How does a binder hold a helical surface on which charged and nonpolar groups sit side by side? Our target, a DUF1722 domain-containing protein from Fictibacillus, presents glutamate, aspartate and glutamine among alanines and larger hydrophobic residues. Covering the hydrocarbon is generally favorable, but each polar group stripped of water needs a new partner.

The target sequence, which may be a single domain of the protein, is: MKKQAQQLWTIQKYNVMAKGYAHYKEVQGLLREASAEEDFAAVIEKIQYFEQLKYEKKAVINTLEHIWGYFKKQAEVEEKEAFFAALEEYRKNGDDFSSKPPAAPVSALHKLLEKYPSSYLEKSAFLKENLADDKLLCQP

The starting binder, a nanobody, is: EVQLVESGGGLVQAGGSLRLSCAASGSISGIGVMGWYRQAPGKQRVVVASITSFGYAFYSNSVKGRFTISRDNAKNTVYLQMNSLKPEDTAVYYCWLLEISKKSYWGQGTQVTVSS

Computed backbone of the complex, before any changes:
């Protein structure tokens, strides 16, 4: 179960972080200490439990800023301004809890990922879900 | 306290099938992993299969494709359908429940004997 737990964590890490930073830290700690099959079963159960939670605005903002950090040295001034404008609109007007992440700041991160590719970030369901939807719309 | 009661063990011919059941009773709160371990004479207790409360199933390589784990969350019951049984499957089968960040619980065990 170790491979399955690690693969699921790579996919779901930013979704879990966006639902609560404490949840992210809990799974990270469980994975660090895991050694037996039951330990990895517990990790998978915990990730799946946190996947069912709503996104929390403060945690989403923290997650968006964390992902932005991958681009901050490469991004142009206009790209930085666009991202933080979308982030501030979400901070001001976004719901405290939501079933989906905010479209505008996530879309801004998608554009950055297209221009500045990262194989790690491309695996993330938090970003990939919106990217997959865009690709479906563009396919014949 | 949680109690686990296994049923469905017994003697069966090689190539036969058995279905194990395990009901959890007592003060069960929250989500837990349920599963089955087995212990052959003179050997260590090893995992057979486990299932998360969301239906994610894991199987040991020795039983994959022959055994199917399932659970009924409303009844707090886990099942093990064992097909194409081999003499090597002869063991005491233990029900297991793991609470998230809490204690493991074990059943008393049920004997499965597969004759050639």
């Amino acid at each position: 179960m170790k491979k399955q737990a690690q693969q699921l964590w790579t996919i779901q890490k930013y979704n879990v972080m966006a639902k609560g930073y404490a949840h992210y830290k809990e799974v990270q700690g469980l994975l660090r200490e895991a050694s037996a099959e039951e330990d990895f079963a517990a990790v998978i159960e915990k990730i799946q439990y946190f996947e069912q939670l709503k996104y929390e605005k403060k945690a989403v903002i923290n997650t968006l800023e964390h992902i932005w950090g991958y681009f901050k040295k490469q991004a142009e001034v206009e790209e930085k301004e666009a991202f933080f404008a979308a982030l501030e609109e979400y901070r001001k007007n976004g719901d405290d809890f939501s079933s989906k992440p905010p479209a505008a700041p996530v879309s801004a991160l998608h554009k950055l990922l297209e221009k500045y590719p990262s194989s790690y970030l491309e695996k993330s369901a938090f970003l990939k879900e919106n990217l997959a939807d865009d690709k479906l719309l563009c396919q014949p | 306290e949680v109690q686990l009661v296994e049923s469905g063990g017994g003697l069966v011919q090689a190539g036969g099938s058995l279905r194990l059941s395990c009901a959890a009773s007592g003060s069960i709160s929250g989500i837990g992993v349920m599963g089955w371990y087995r212990q052959a004479p003179g050997k260590q207790r090893v995992v057979v299969a486990s299932i998360t409360s969301f239906g994610y199933a894991f199987y040991s390589n020795s039983v994959k494709g022959r055994f199917t784990i399932s659970r009924d969350n409303a009844k707090n019951t886990v099942y093990l359908q064992m097909n194409s049984l081999k003499p090597e499957d002869t063991a005491v089968y233990y029900c297991w429940l793991l609470e998230i960040s809490k204690k493991s619980y074990w059943g008393q065990g049920t004997q499965v004997t597969v004759s050639s």

The structures here are models, so every effect on binding is a prediction rather than a measurement. Numbering runs sequentially along each chain, without an antibody scheme.

At the outset, the binder's CDR2 loop lies against target Ile44, Glu45, Gln48 and their neighbors, CDR1 touches Ala41, and CDR3 meets Glu38 and Ala42. Each design is compared with the working design, the best one up to that point.

## Design 1: F54R

The F54R change is predicted to hurt binding severely. Binder Phe54, in CDR2, rests against target Glu45, Gln48, Tyr49 and Gln52. Arginine might seem a natural partner for the glutamate, but the model finds no reliable placement for this variant. A plausible inference is that a broad ring covers this patch better than a flexible, charged chain. We keep the starting design.

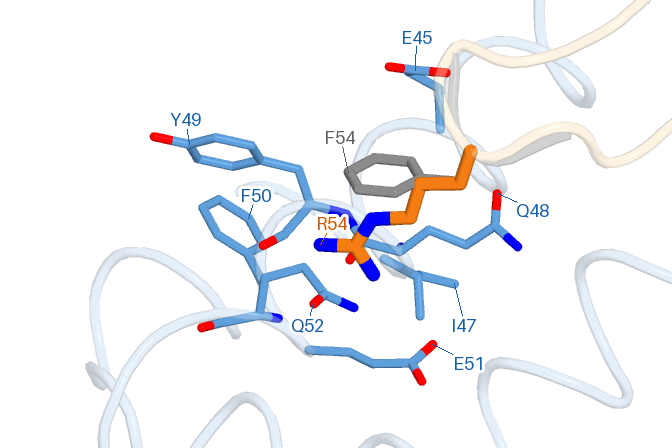
F54R overlaid on the earlier pose near Glu45, Gln48, Tyr49 and Gln52, with the old side chain gray, the new one orange and target residues blue. Dashes in these pictures mark polar contacts in a single prediction; some don't hold up in repeat predictions, and the text doesn't count them.

## Design 2: S53Y+F58P

With S53Y+F58P, this binder is expected to grip the target far worse. In CDR2, Ser53 hydrogen-bonds to target Glu45 through both backbone and side chain, while Phe58 touches target Met1. The variant has no dependable pose. Tyrosine could crowd the glutamate, and proline, lacking an amide hydrogen, could distort the binder's backbone. We cannot separate these effects, and neither mutation is kept.

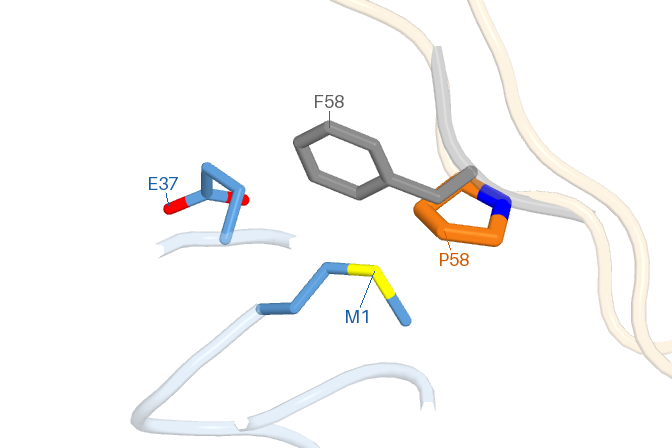
F58P overlaid on the earlier pose, with target Met1 and Glu37.

## Design 3: F54M+S101T

It would seem that F54M+S101T leaves predicted affinity lower. Methionine preserves hydrophobicity at binder position 54 but removes the ring lying against target Tyr49 and its neighbors. Ser101, in CDR3, has no consistent contact to lose. With the new pose uncertain, the missing ring is the likelier cause, although threonine could disturb its own loop. The starting design stays.

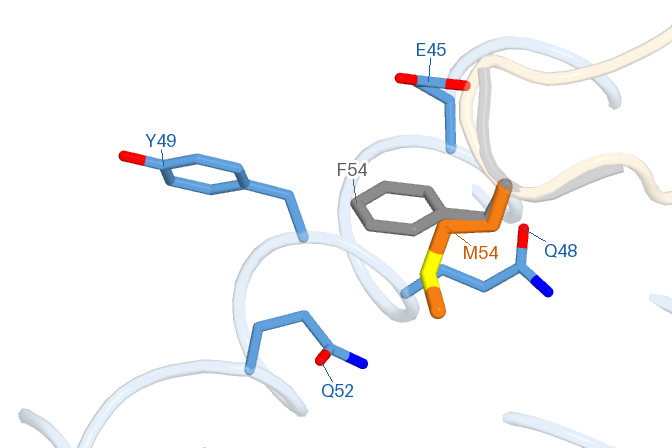
F54M overlaid on the earlier pose, with target Glu45, Gln48, Tyr49 and Gln52.

## Design 4: I31K+F54Y+L98K

The I31K+F54Y+L98K form of the binder is predicted to grip the target more tightly. In CDR3, Lys98 retains leucine's contacts with target Glu38 and Ala42 and adds a salt bridge to Asp39: its hydrocarbon stem packs while its tip pairs with the acid. Tyr54 keeps the phenylalanine's partners.

In CDR1, Lys31 grazes target Glu45 and Tyr49, where isoleucine had no lasting contact, and the backbone of Gly32 gains a hydrogen bond to Glu45. The salt bridge is an attractive explanation, but no mutation is isolated. All three enter the working design.

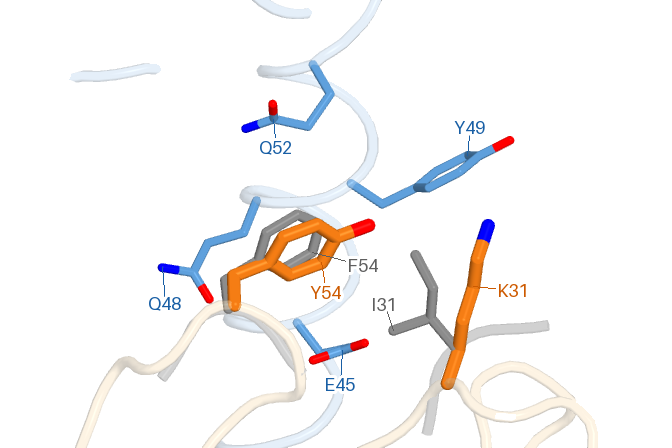
F54Y and I31K, with target Glu45, Gln48, Tyr49 and Gln52.

## Design 5: T52S+S53F

For T52S+S53F, the computed verdict is strongly detrimental. Binder Thr52, in CDR2, packs against target Ile44 and Glu45 and hydrogen-bonds to Gln48. Serine retains a hydroxyl there, whereas phenylalanine at 53 removes the one that engages Glu45. No convincing complex emerges. Suspicion falls on placing a bulky ring against a carboxylate, but the mutations come together and both are dropped.

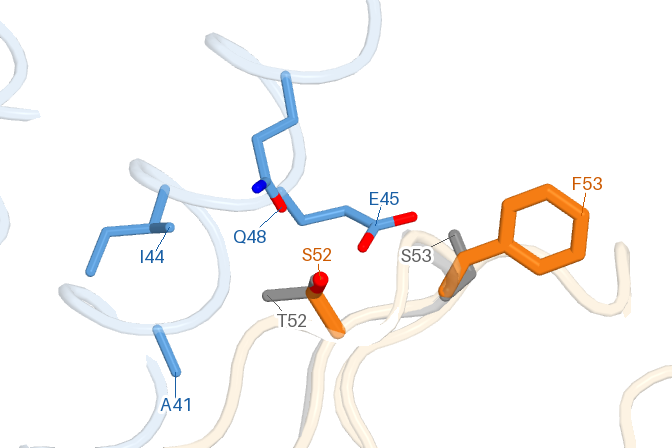
T52S and S53F overlaid on the earlier pose, with target Ala41, Ile44, Glu45 and Gln48.

## Design 6: V33T

The prediction is that V33T weakens binding. Binder Val33, in CDR1, sits against target Ala41. Threonine keeps that contact and hydrogen-bonds to Glu45 and the Ala41 backbone, while binder Ile100 reaches target Tyr49. However, the bond from binder Gly32 to Glu45 disappears. The new bonds may not repay that loss and the cost of dehydrating a hydroxyl. Extra hydrogen bonds do not guarantee a gain, and Val33 stays.

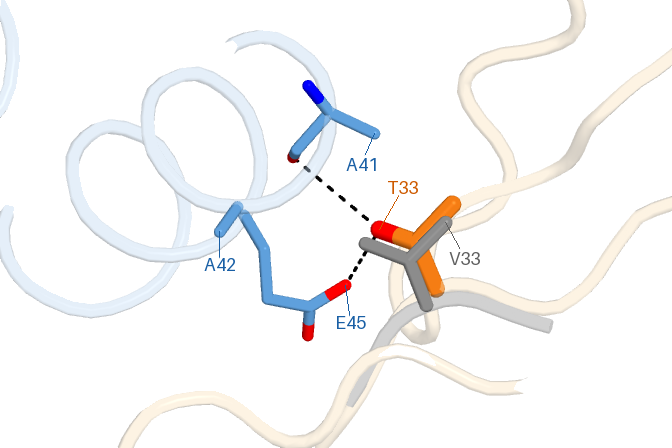
V33T, with target Ala41, Ala42 and Glu45.

## Design 7: F58L+I100L

The F58L+I100L change helps predicted binding. Binder Leu58 touches target Met1 and Gln4, as phenylalanine does, so this position needs no ring. In CDR3, Leu100 keeps isoleucine's contact with target Lys46 but gives up Glu45. These contacts do not explain the gain, which may reflect a better fit of shapes. Both leucines join the working design.

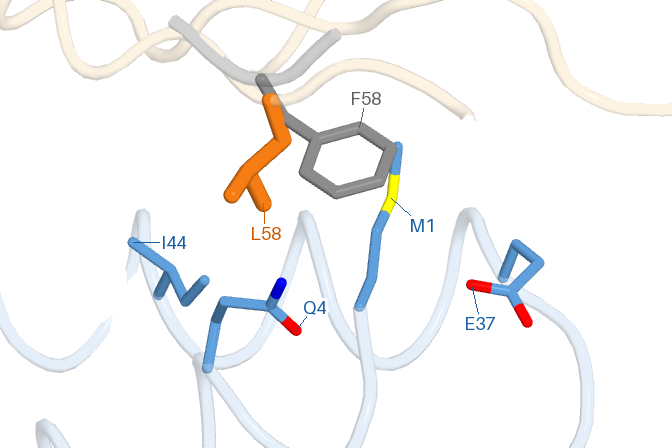
F58L, with target Met1, Gln4, Glu37 and Ile44.

## Design 8: S104L

With S104L, the modeled binder grips the target better. Ser104, in CDR3, makes no regular contact, whereas leucine reaches target Glu38. Remember that glutamate has methylene groups beneath its charge, and leucine probably packs against these. Because this mutation stands alone, we can credit it with the gain, and it is carried forward.

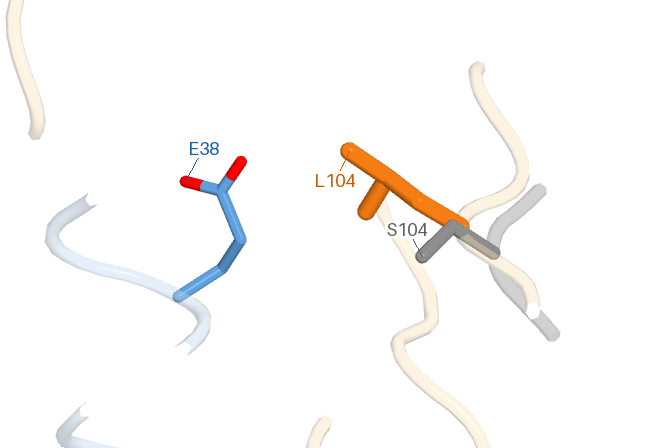
S104L, with target Glu38.

## Design 9: Y56W

It appears that Y56W leaves predicted affinity about where it was. Binder Tyr56, in CDR2, leans on target Ile44. The larger tryptophan also reaches Leu8 and Gln48, and elsewhere binder Lys102 meets target Leu30. There is evidently room for a bigger ring, but the wider contact brings no clear benefit. Tyr56 is retained.

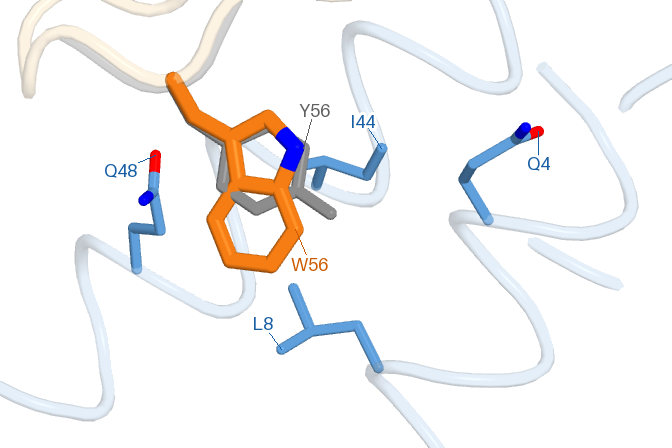
Y56W, with target Gln4, Leu8, Ile44 and Gln48.

## Design 10: V33R+T52N

The V33R+T52N form is expected to grip the target much less tightly. Binder Val33 now lies against target Ala41 and Glu45, and Thr52 against Ile44, Glu45 and Gln48. The variant cannot be placed with confidence. Arginine may be too long for the space over Ala41, and asparagine may fail to reproduce threonine's packing and its bond to Gln48. Either could be responsible, and neither is adopted.

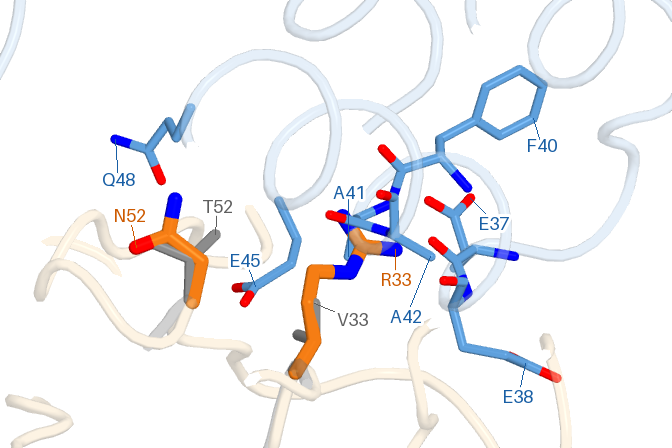
T52N and V33R overlaid on the earlier pose, with target Ala41, Ala42, Glu45 and Gln48.

## Design 11: T52K+Y54M

The T52K+Y54M variant comes out as highly detrimental to predicted binding. It puts a long, charged chain where binder Thr52 bonds to target Gln48, and removes the Tyr54 ring from Tyr49 and its neighbors. No trustworthy pose results. This agrees with the earlier hints that 54 favors a ring, though crowding by lysine could suffice. The working design is unchanged.

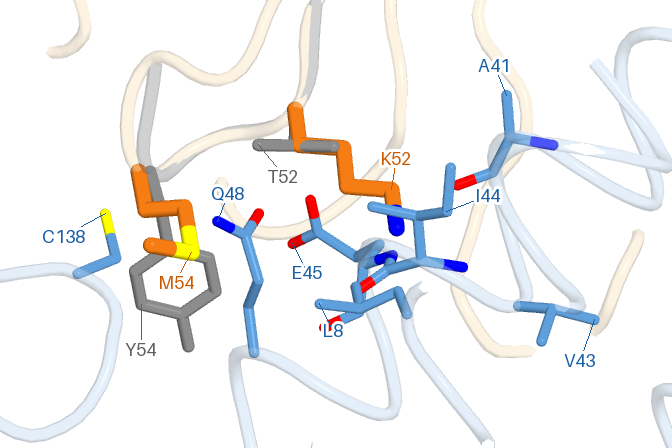
Y54M and T52K overlaid on the earlier pose, with target Ala41, Ile44, Glu45 and Gln48.

## Design 12: T52Y

Our expectation from the model is that T52Y greatly weakens binding. This time binder position 52 changes alone, and the pose again becomes unreliable. Tyrosine has a hydroxyl, but carries it at the far end of a ring. We infer that the space against target Ile44, Glu45 and Gln48 requires a short side chain. Threonine stays.

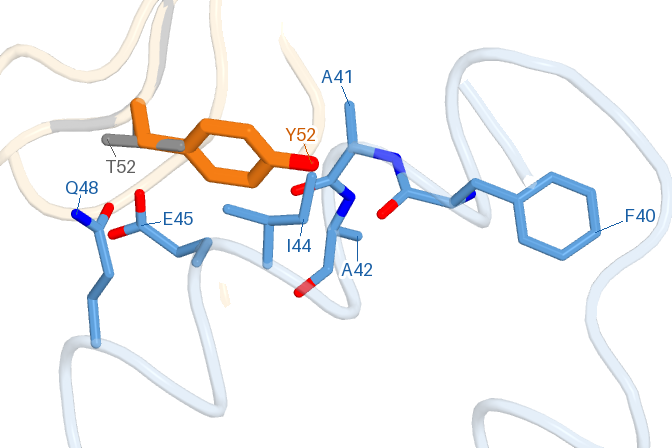
T52Y overlaid on the earlier pose, with target Ala41, Ile44, Glu45 and Gln48.

## Design 13: T52S+L58I

The T52S+L58I change is roughly neutral for predicted binding. Binder Ser52 preserves the hydrogen bond to target Gln48 while losing threonine's packing. Ile58 keeps target Met1 and Gln4 but leaves Ile44, and binder Val33 trades Glu45 for Ala42. A small hydroxyl residue thus seems sufficient at 52, which points to S53F as the main problem in design 5. With no gain, neither mutation is kept.

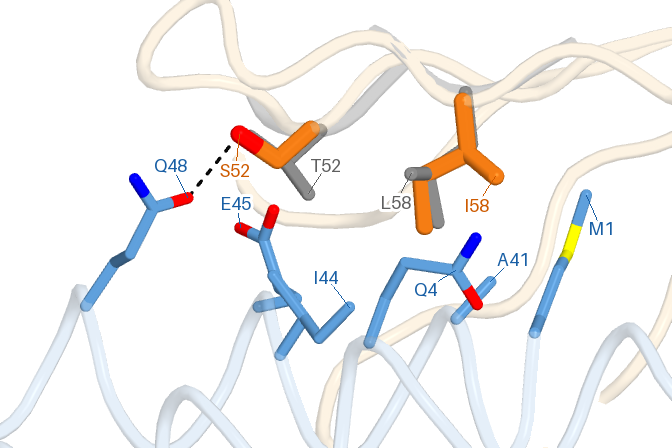
T52S and L58I, with target Met1, Gln4, Ile44, Glu45 and Gln48.

## Design 14: S50W

With S50W, this binder is predicted to grip the target about the same. Ser50, in CDR2, touches target Met1; tryptophan instead covers Ala41 and Ile44, and binder Lys102 picks up Leu30. Meanwhile, binder Val47 loses Met1, Thr52 loses Ile44, and Tyr54 loses Gln52. Gains and losses seem to cancel, and we keep Ser50.

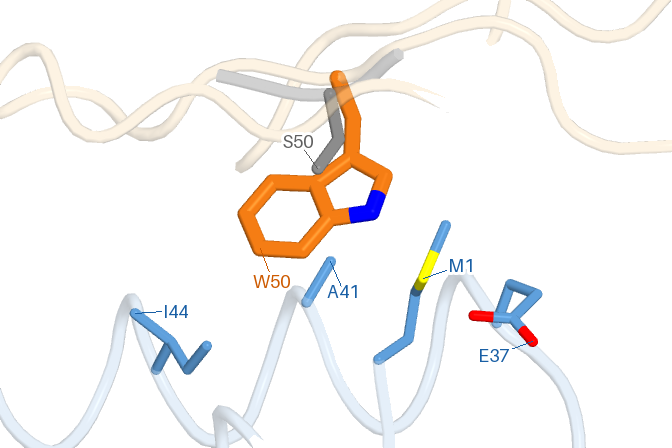
S50W, with target Met1, Glu37, Ala41 and Ile44.

## Design 15: L58R

It would seem that L58R leaves computed affinity far lower. Binder Arg58 still touches target Met1 and Gln4, but loses leucine's contact with Ile44, and binder Val47 and Ser50 both lose Met1. Since Ile58 also gives up Ile44 without evident harm, the likelier cause is a charge with no salt bridge disrupting the packing around Met1. Leu58 remains.

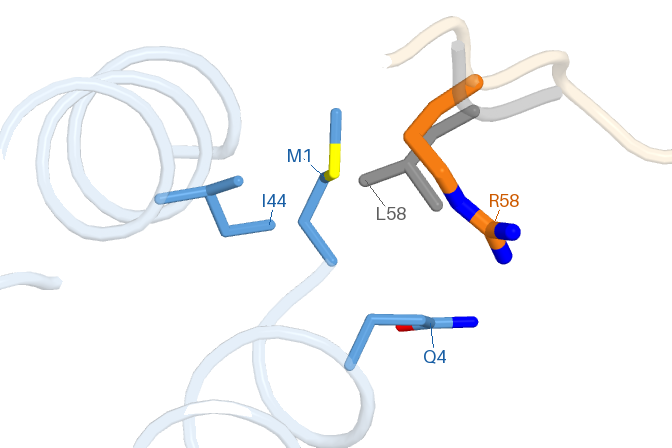
L58R, with target Met1, Gln4 and Ile44.

## Design 16: G32P+L104F

The G32P+L104F form is modeled as gripping the target much less tightly. Proline removes the amide hydrogen with which binder Gly32 can bond to target Glu45, and it restricts the CDR1 backbone. Phenylalanine may also fit poorly where binder Leu104 meets target Glu38. With no secure pose and two changes, we cannot assign the blame. Both are discarded.

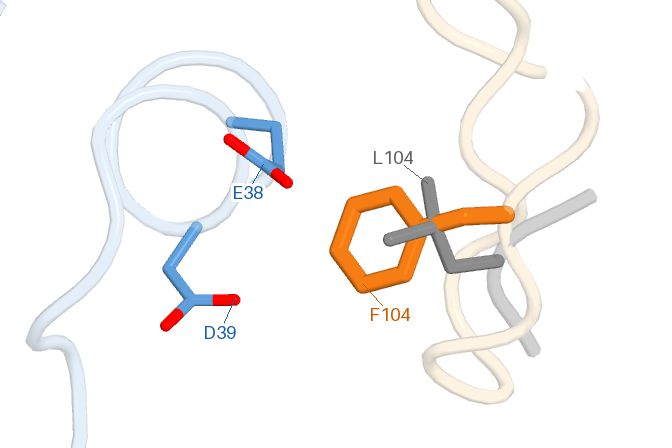
L104F overlaid on the earlier pose, with target Glu38 and Asp39.

## Design 17: E99T+K102I

For E99T+K102I, the predicted verdict is beneficial. Neither original CDR3 residue holds a stable contact. Ile102 now packs against target Leu30, a good hydrophobic match. Thr99 stays out of contact, though it removes a negative charge facing an acidic partner protein.

Elsewhere, binder Leu100 gains target Tyr49 and a backbone hydrogen bond to Lys46, Val33 gains Ala42, and Tyr54 loses Glu45. CDR3 may be settling more closely onto the target, but neither mutation can claim sole credit. Both are kept.

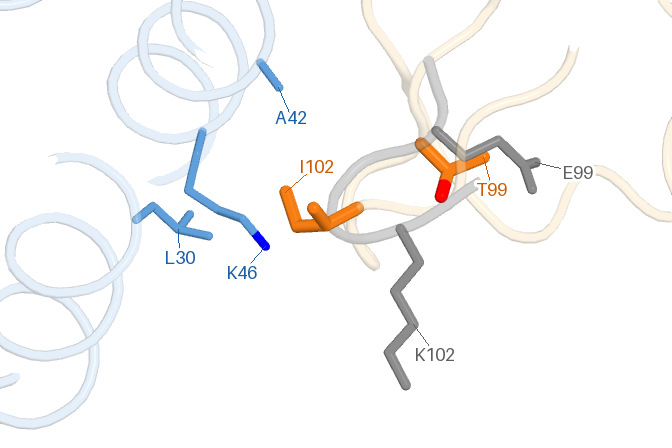
K102I and E99T, with target Leu30, Ala42 and Lys46.

## What the target asks of a binder

The best design overall carries I31K+F54Y+F58L+L98K+E99T+I100L+K102I+S104L. It has a confidently modeled interface and is predicted to bind far better than the start.

Its sequence is: EVQLVESGGGLVQAGGSLRLSCAASGSISGKGVMGWYRQAPGKQRVVVASITSYGYALYSNSVKGRFTISRDNAKNTVYLQMNSLKPEDTAVYYCWLKTLSIKLYWGQGTQVTVSS

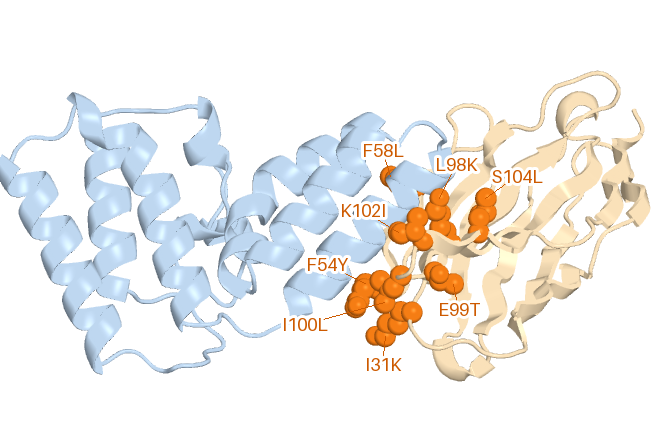
The final complex, with the target pale blue, the binder pale orange and side chains that differ from the start as orange spheres.

At the center, the predictions favor small side chains on the binder: valine at 33 over target Ala41 and Ala42, threonine or serine at 52 bonding to Gln48, and serine at 53 bonding to Glu45. Beside these, they favor an aromatic ring at binder position 54 against target Gln48, Tyr49 and Gln52, and a hydrophobic residue such as leucine at 58 against Met1.

In CDR3, the favored designs pair Lys98 with target Asp39 and place branched hydrocarbon at 100 against Lys46 and Tyr49, at 102 against Leu30, and at 104 against Glu38. That glutamate also meets binder Trp96 and framework Tyr37, neither of which is varied. Of the retained mutations, only S104L is tested alone.

The predictions argue against bulk at binder position 52, threonine at 33, and arginine at 54 or 58, despite the target's acidity. Rings at 53 and proline at 32 or 58 are also suspect, although they appear only in combinations. Tryptophan at 50 or 56 is tolerated without benefit. On this surface, the models favor close nonpolar packing, with polar groups placed where a specific partner is within reach.